# Designing a minibinder for a nematode DB domain

The target is a DB domain-containing protein from Strongyloidea, a group of parasitic roundworms. The sequence used here may be just one domain of it.

Target sequence: NCGTAGSNWKPCIERKVADQVFGSCCERFVPPECRGLCIYETNAIEARVVLMHTIQPSRCRLYKYLPAVVHCAAQTHDNTECCRANGVAQIGEQCLQMCQPQENPRRFWGVKSLRKELVVCLAKWDQIMQCHQSGLRARKVPRPSA

Starting binder, 66 residues: MEKDKKEVLKIAKKYLKEYKKKKKKSLVDEIILVLLEDVLEDVESGDDPDGEAINFLIELIEKLSN

In silico complex, binder last:
């Protein structure tokens, strides 16, 4: 039992594998200086460290590339239910946009760049990443006898 | 567009100075400071082919004025 409210959003995919999936997407859509964000860091203190390290010394232009990072994190899954259950909407209802799949890695619902209303949502980066990891599902892999 | 850009840059630099003077900064404050520095650099250098930097800068100034 995993990835559901009943499991308290326990991930179905372990962090190491999840980060590989996230990172592979980011190699296609996210410039190298921003790829430090492409891990499912769910510890609040470590998430802040990763965020600030990527945008300051690595010089990631987050205002341009946050949509691509979120696109890759979501892996086409809508994780709004998890984010609402984990208090992401309490900082602002608009923050649920960061929990939804993006059809275009360059946009949040048609917006090219980070909007001012979404800046506060970065304070919940750990919770957003937790929910995106919880939404990942293993693709069905044929068993050796198949 | 050029005179709008110069006025926006002037306002943005004023807010950058004010933000750096804040005695206690939240995580959001620190992020805003970095974003403002990044966007200012891109607008001033002309590395803004789609207008993403200037548009974000305008939006960010509105947030800072609140």
């Amino acid at each position: 039992n995993c990835g559901t409210a009943g499991s308290n959003w326990k991930p179905c995919i372990e962090r190491k594998v999840a980060d590989q999936v996230f990172g592979s997407c980011c190699e296609r859509f996210v410039p190298p200086e921003c790829r430090g964000l492409c891990i499912y860091e769910t510890n609040a203190i470590e998430a802040r460290v990763v965020l600030m390290h990527t945008i300051q010394p690595s010089r990631c232009r987050l205002y341009k590339y946050l949509p691509a990072v979120v696109h890759c994190a979501a892996q086409t899954h809508d994780n709004t239910e998890c984010c609402r259950a984990n208090g992401v909407a309490q900082i602002g209802e608009q923050c649920l946009q960061m929990c939804q799949p993006q059809e275009n890695p360059r946009r949040f619902w048609g917006v090219k760049s980070l909007r001012k209303e979404l800046v506060v949502c970065l304070a919940k980066w750990d919770q957003i990443m937790q929910c995106h990891q919880s939404g990942l599902r293993a693709r069905k892999v044929p068993r050796p006898s198949a | 567009m050029e005179k709008d850009k110069k006025e926006v840059l002037k306002i943005a630099k004023k807010y950058l100075k004010e933000y750096k003077k804040k005695k206690k900064k939240s995580l959001v404050d620190e992020i805003i400071l970095v974003l403002l520095e990044d966007v200012l650099e891109d607008v001033e250098s002309g590395d803004d082919p789609d207008g993403e930097a200037i548009n974000f800068l305008i939006e960010l100034i509105e947030k800072l004025s609140n």

The site combines nonpolar helix residues, including the target's M52, I55, Y63, V119 and L122, with basic ones such as R48, R59, R61 and K116. The binder meets it with helices 2 and 3.

Nothing here is measured in a lab: the structures are computed, and each effect is judged from the predicted interface. Every design is made from, and compared with, the best one so far, called the reference. Mutations always refer to the binder.

## 1. E30Q/E41A

On helix 2, E30 forms a salt bridge with the target's R48, and E41 with its R59 and R61. What follows from removing both charges?

The pair is predicted to be harmless, and the starting binder remains the reference. Q30 only grazes target M52, and A41 target R61. The lost bridges may be worth little because water competes for surface charges.

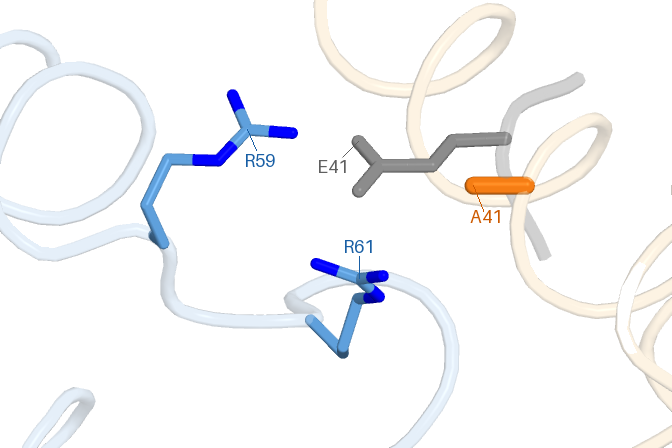
E41A beside target R59 and R61, with the old side chain in gray, the new one in orange and target residues in blue. The close-ups each come from a single predicted structure, whose polar contacts are dashed; the text counts only contacts that most of the models share.

## 2. D47W

D47 sits in a binder loop and just brushes the target's K64. What does a large aromatic ring do here?

Predicted affinity stays about level, and the mutation is not kept. W47 makes the same faint contact, so it seems to find little surface to cover.

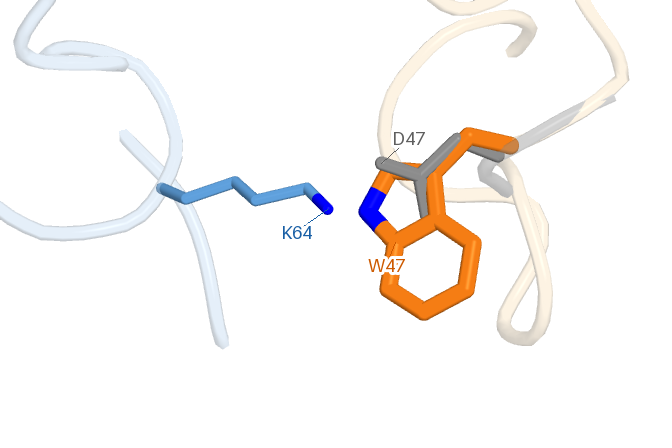
D47W with target K64.

## 3. I31Q/E41K/E52L

I31 on helix 2 rests against the target's L122, E41 pairs with its R59 and R61, and E52 on helix 3 lies at the fringe of its Y63, K64 and R106. How does the triple mutant fare?

It is far less likely to bind, by the model, and is dropped. Its placement is too uncertain to read contacts from. A polar glutamine in a nonpolar patch and a lysine facing two arginines are both plausible causes, but no single mutation can be blamed.

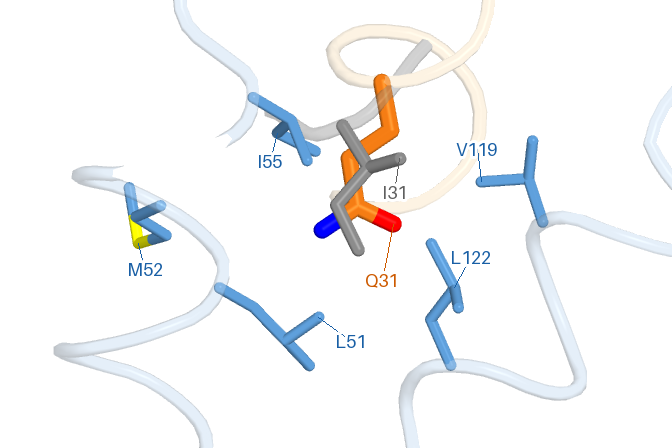
I31Q among target L51, M52, I55, V119 and L122.

## 4. V39N

V39 on helix 2 lies against the ring of the target's Y63. What happens with asparagine in its place?

The mutation is expected to reduce affinity and is discarded. The model cannot place this binder with confidence. Asparagine lacks valine's branched shape and methyl groups, which may be what suits the ring.

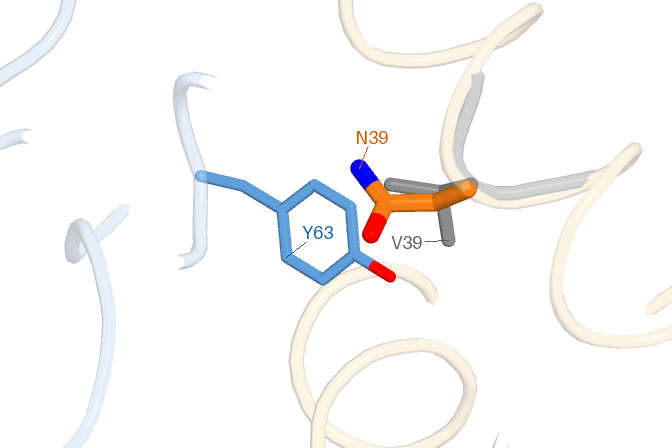
V39N near target Y63, with the variant overlaid on the earlier design's pose.

## 5. E30M

E30 pairs with the target's R48. How does a flexible nonpolar side chain compare?

The model finds binding about equally likely, so the reference stands. M30 leans on target M52 instead. As with glutamine earlier, the position appears not to need a charge.

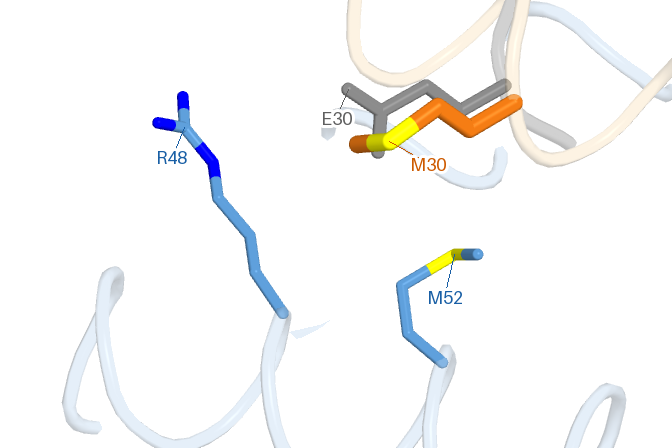
E30M with target R48 and M52.

## 6. I31V/K63R

I31 contacts the target's L122, while K63 on helix 3 skims its K116 and V120. What do two conservative swaps do?

Together they are predicted to be harmless, and neither is kept. V31 settles against target I55 and V119. R63 lies along target K116 and E117 and forms a salt bridge with the latter, but it also nears the positive R115, which may cancel any gain.

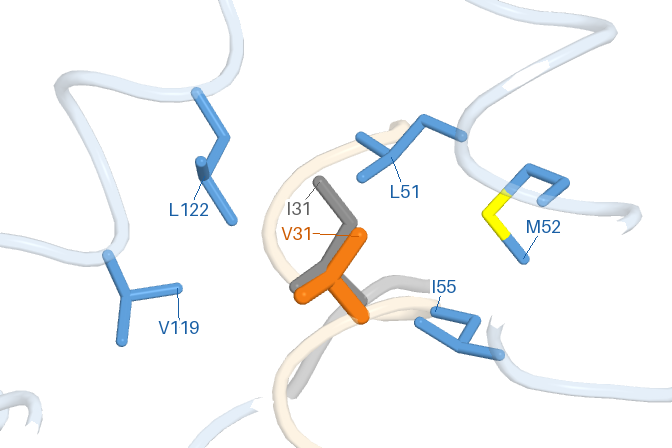
I31V surrounded by target L51, M52, I55, V119 and L122.

## 7. A53I

A53 on helix 3 touches the target's Y63. What is the effect of more bulk?

Little change in affinity is expected, and alanine stays. I53 meets the same tyrosine, while binder E30 picks up target M52 and binder D42 a salt bridge with target K64. There seems to be room here, but little reward for filling it.

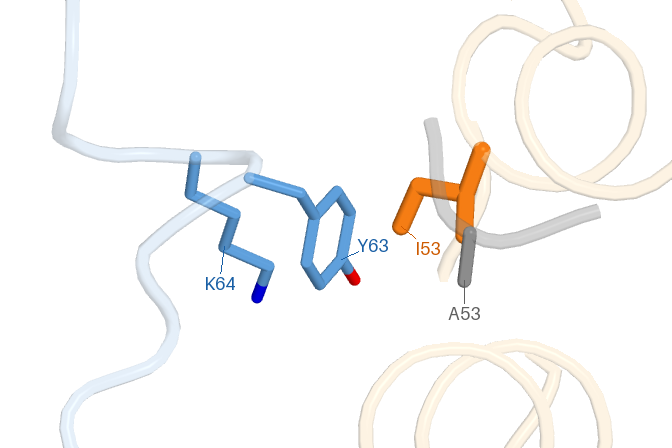
A53I beside target Y63 and K64.

## 8. V39T

V39 sits against the target's Y63. What if one of its methyl groups becomes a hydroxyl?

Predicted affinity increases, and this design becomes the reference. T39 still lies on the tyrosine, and binder E30 gains contact with target M52. Threonine keeps the branched shape that asparagine lacks, which may be why it fits, though the contacts do not explain its advantage over valine.

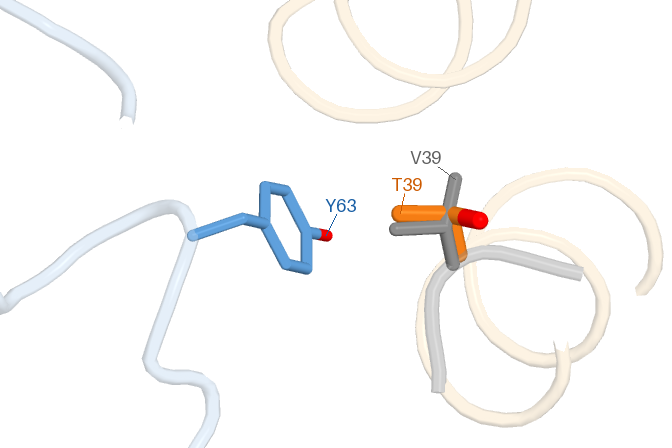
V39T with target Y63.

## 9. L27F/F56Q

L27 on helix 2 touches the target's R48 and M52, and F56 on helix 3 its Y63 and L114. What comes of adding one ring and removing another?

This design is more likely to bind, by the model, and both mutations carry forward. F27 spans target R48, L51, M52, L122 and A123. Q56 lies against target K116 and hydrogen-bonds to its backbone. Binder E59 replaces E62 as the salt-bridge partner of K116, while binder D38 reaches target Y63 and L60 reaches V119. A better-filled nonpolar patch and a new polar anchor could each contribute, but their effects cannot be separated.

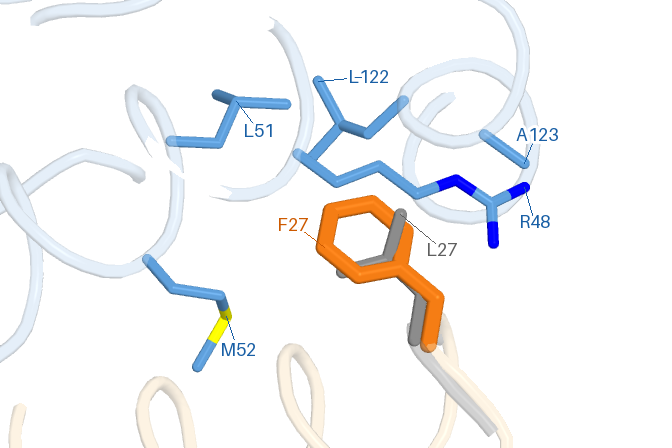
L27F among target R48, L51, M52, L122 and A123.

## 10. V34W/D38M

On helix 2, V34 contacts the target's I55 and Q56, while D38 touches its Y63 and forms a salt bridge with its R61. How do two larger nonpolar residues fare?

The pair is predicted to be harmful and is set aside. W34 finds only the partners valine already had. M38 stretches along target I55, R59, C60 and R61 with no salt bridge, and binder Q56 no longer lies against target K116. Tryptophan's bulk may disturb the fit, although either mutation could be responsible.

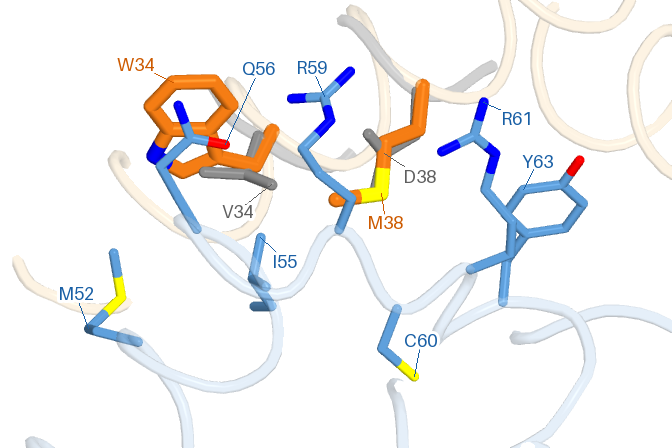
V34W and D38M with target M52, I55, Q56, R59, C60, R61 and Y63.

## 11. I31V/D42T

I31 now touches the target's M52 and L122. D42, also on helix 2, forms salt bridges with target R61 and K64 and a hydrogen bond with Y63. What happens when both change?

Predicted affinity decreases, so the reference is unchanged. The binder shifts on the target: V31 meets target V119, and T42 hydrogen-bonds to R59. Binder D38 trades target R61 for R59, and L35 trades V119 for I55. Since I31V was tolerated in design 6, losing the D42 network is the likelier cause, though it is not tested alone.

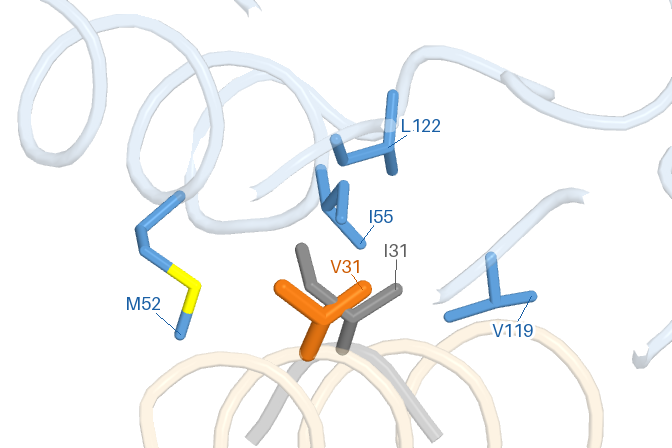
I31V with target M52, I55, V119 and L122.

## 12. E52I

In the reference, E52 on helix 3 lies against the target's K112. What does isoleucine do there?

The mutation is predicted to be neutral and is not adopted. I52 hardly reaches target S113. Binder D38 loses target Y63, and binder Q56 its hydrogen bond to the K116 backbone, without evident cost. Position 52 appears peripheral.

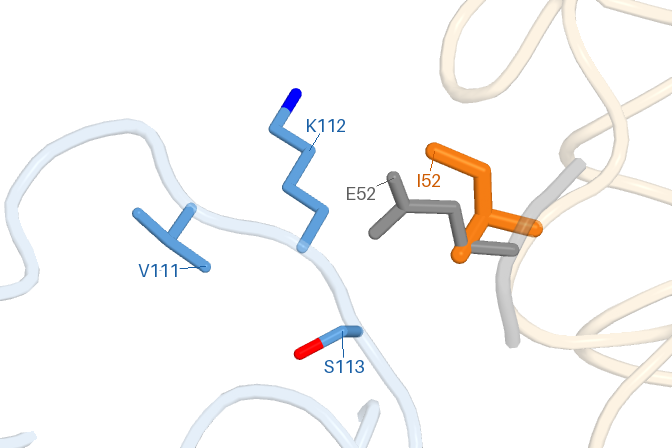
E52I near target V111, K112 and S113.

## 13. D38L

D38 pairs with the target's R61 and touches its Y63. How does leucine, similar in shape but uncharged, compare?

Expected affinity is much the same, and the reference stands. L38 contacts target R59 and Y63, with a backbone hydrogen bond to the latter, while binder L35 loses target V119. The new contacts may roughly repay the lost ones, so the salt bridge looks replaceable.

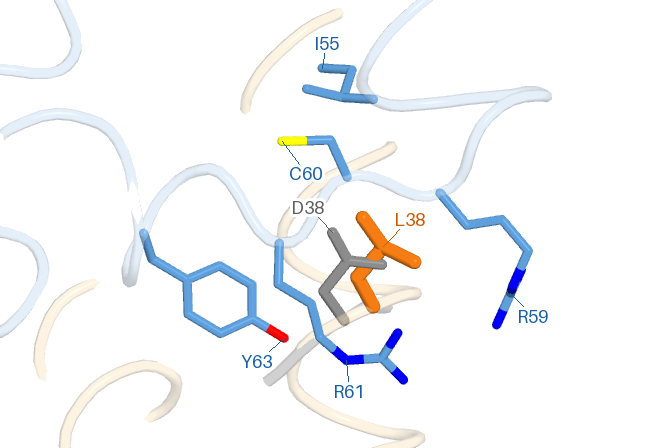
D38L with target I55, R59, C60, R61 and Y63.

## 14. D38Q

Starting again from D38, with its contacts to the target's R61 and Y63, what does a longer, neutral amide do?

It is expected to enhance affinity, and the design becomes the reference. Q38 hydrogen-bonds to the backbone of target I55 and C60 while resting on R61, and binder L35 gains target Y63. Glutamine probably has the reach and the hydrogen-bond donor to satisfy backbone groups that aspartate, leucine and methionine cannot.

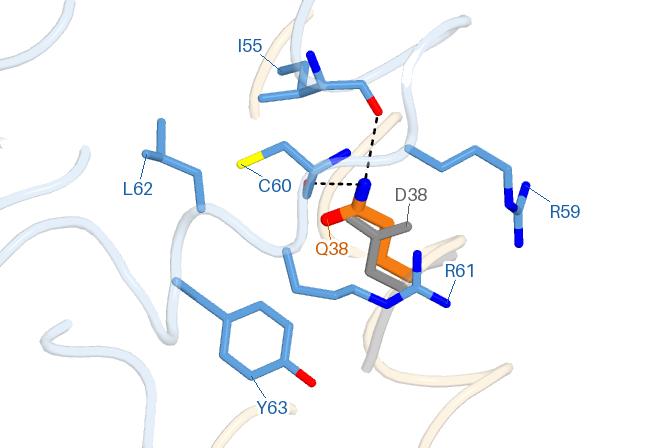
D38Q among target I55, R59, C60, R61, L62 and Y63.

## 15. K63L

K63 on helix 3 has no lasting contact with the target in the reference. What follows from making it leucine?

Binding becomes less likely, by the model, and lysine stays. L63 does reach target K116 and V119, and binder Q56 and E59 gain hydrogen bonds to the target's backbone. However, binder I31 loses target L122, and L35 loses Y63 and V119. The gains on helix 3 seem to come at the expense of more valuable packing on helix 2.

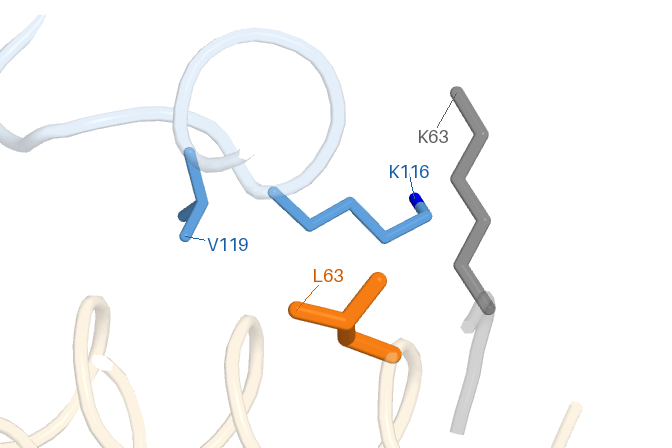
K63L with target K116 and V119, the old binder overlaid on the new pose.

## 16. I31V/L64V

I31 rests on the target's L122, while L64 on helix 3 makes no consistent target contact. What does shortening both do?

The combination is predicted to be harmful and is not kept. V31 only skims target M52, I55, V119 and L122, and V64 stays off the interface. Binder L60 gains target K116, but L35 loses Y63, and binder Q56 slips off L114 and K116. Two smaller side chains may loosen the fit, and valine is also a poorer helix former.

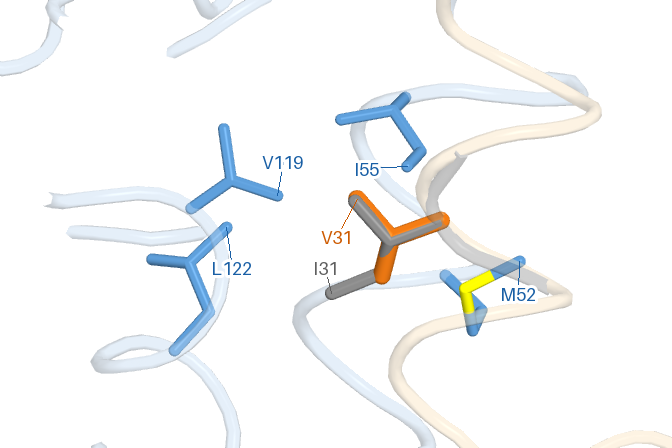
I31V beside target M52, I55, V119 and L122.

## 17. I31V/L35F/L40I

Along helix 2, I31 touches the target's L122, L35 touches its Y63 and V119, and L40 has no regular target partner. How do these three nonpolar swaps work out?

Predicted affinity increases, and all three enter the reference. F35 nestles against target I55, L62 and Y63, V31 meets I55, and I40 remains off the interface. Binder D42 packs less closely on target R61 but keeps its salt bridge. None of the earlier I31V designs improved, so valine may be useful here by making room for the ring, though no mutation is isolated.

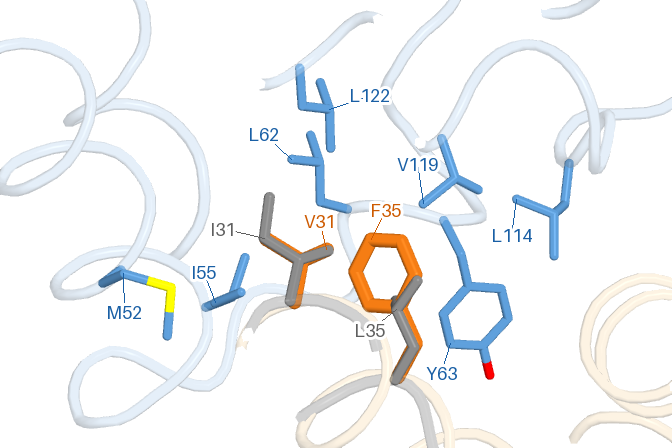
L35F and I31V with target M52, I55, L62, Y63, L114, V119 and L122.

## 18. V28I/E30L/Q38Y

On helix 2, V28 touches the target's V120 and E30 its M52, while Q38 hydrogen-bonds to the backbone of target I55 and C60. What does a more hydrophobic face achieve?

The model sees little difference in the likelihood of binding, and the reference holds. I28 adds target A123, and L30 keeps M52. Y38 retains the bond to I55 and lies against R59, R61 and Y63, but the bond to C60 goes, as does binder V31's contact with target I55. Gains and losses may balance.

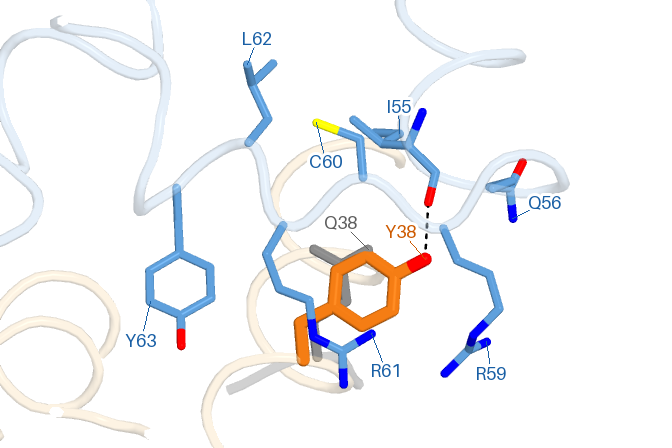
Q38Y with target I55, Q56, R59, C60, R61, L62 and Y63.

## 19. V28L

V28 contacts the target's V120. What does leucine change on its own?

It is predicted to be harmless, with no clear benefit, and is not kept. L28 covers target V119 and V120, and binder F35 also reaches V119. Valine apparently already supplies enough packing here.

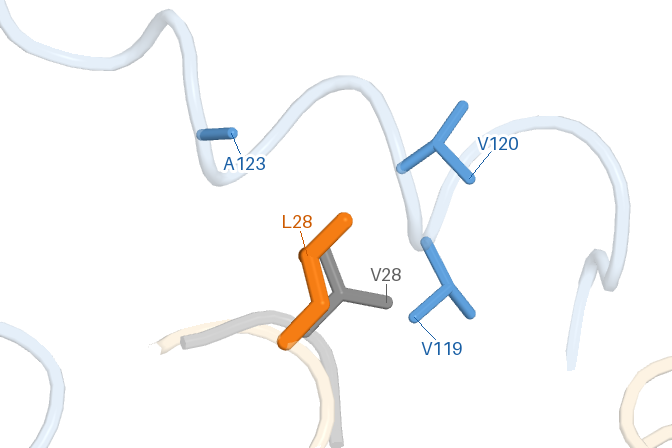
V28L near target V119, V120 and A123.

## The final design

The best overall is design 17, which carries L27F/I31V/L35F/D38Q/V39T/L40I/F56Q. By the model, it is far more likely to bind than the starting binder, and its interface is predicted with confidence.

Final sequence: MEKDKKEVLKIAKKYLKEYKKKKKKSFVDEVILVFLEQTIEDVESGDDPDGEAINQLIELIEKLSN

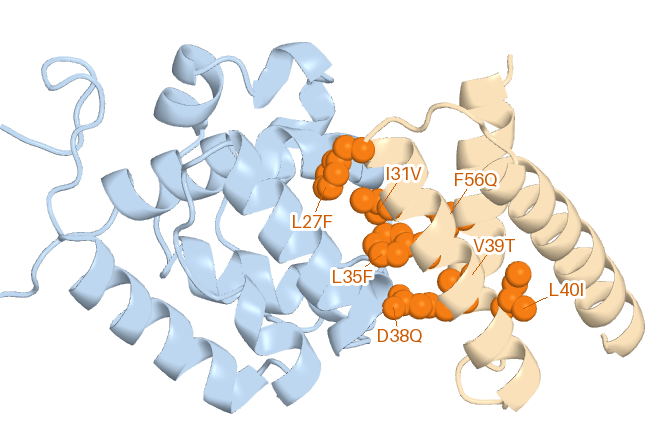
The final complex, with the target in pale blue, the binder in pale orange and the side chains that differ from the start as orange spheres.

## What this target wants

The predictions favor a nonpolar face on helix 2. Binder F27 covers the patch around target L51, M52 and L122, and F35 sits against I55, L62 and Y63, with compact valines at 31 and 34. Both rings arrived with other mutations, so their individual worth is uncertain.

Around target R61 and Y63, the model prefers well-placed polar groups: glutamine at binder position 38 for backbone hydrogen bonds, a small branched threonine at 39, and probably aspartate at 42. On helix 3, binder Q56, E59 and L60 gather around target K116. Binder positions 28, 30, 47, 52 and 53 tolerate substitution with little predicted gain.

The predictions argue against asparagine at binder position 39 and leucine at 63. Less certainly, because they were tested only in combinations, they also discourage glutamine at 31, tryptophan at 34, lysine at 41, threonine at 42 and valine at 64. Added contacts look worthwhile only when the central packing of helix 2 is preserved.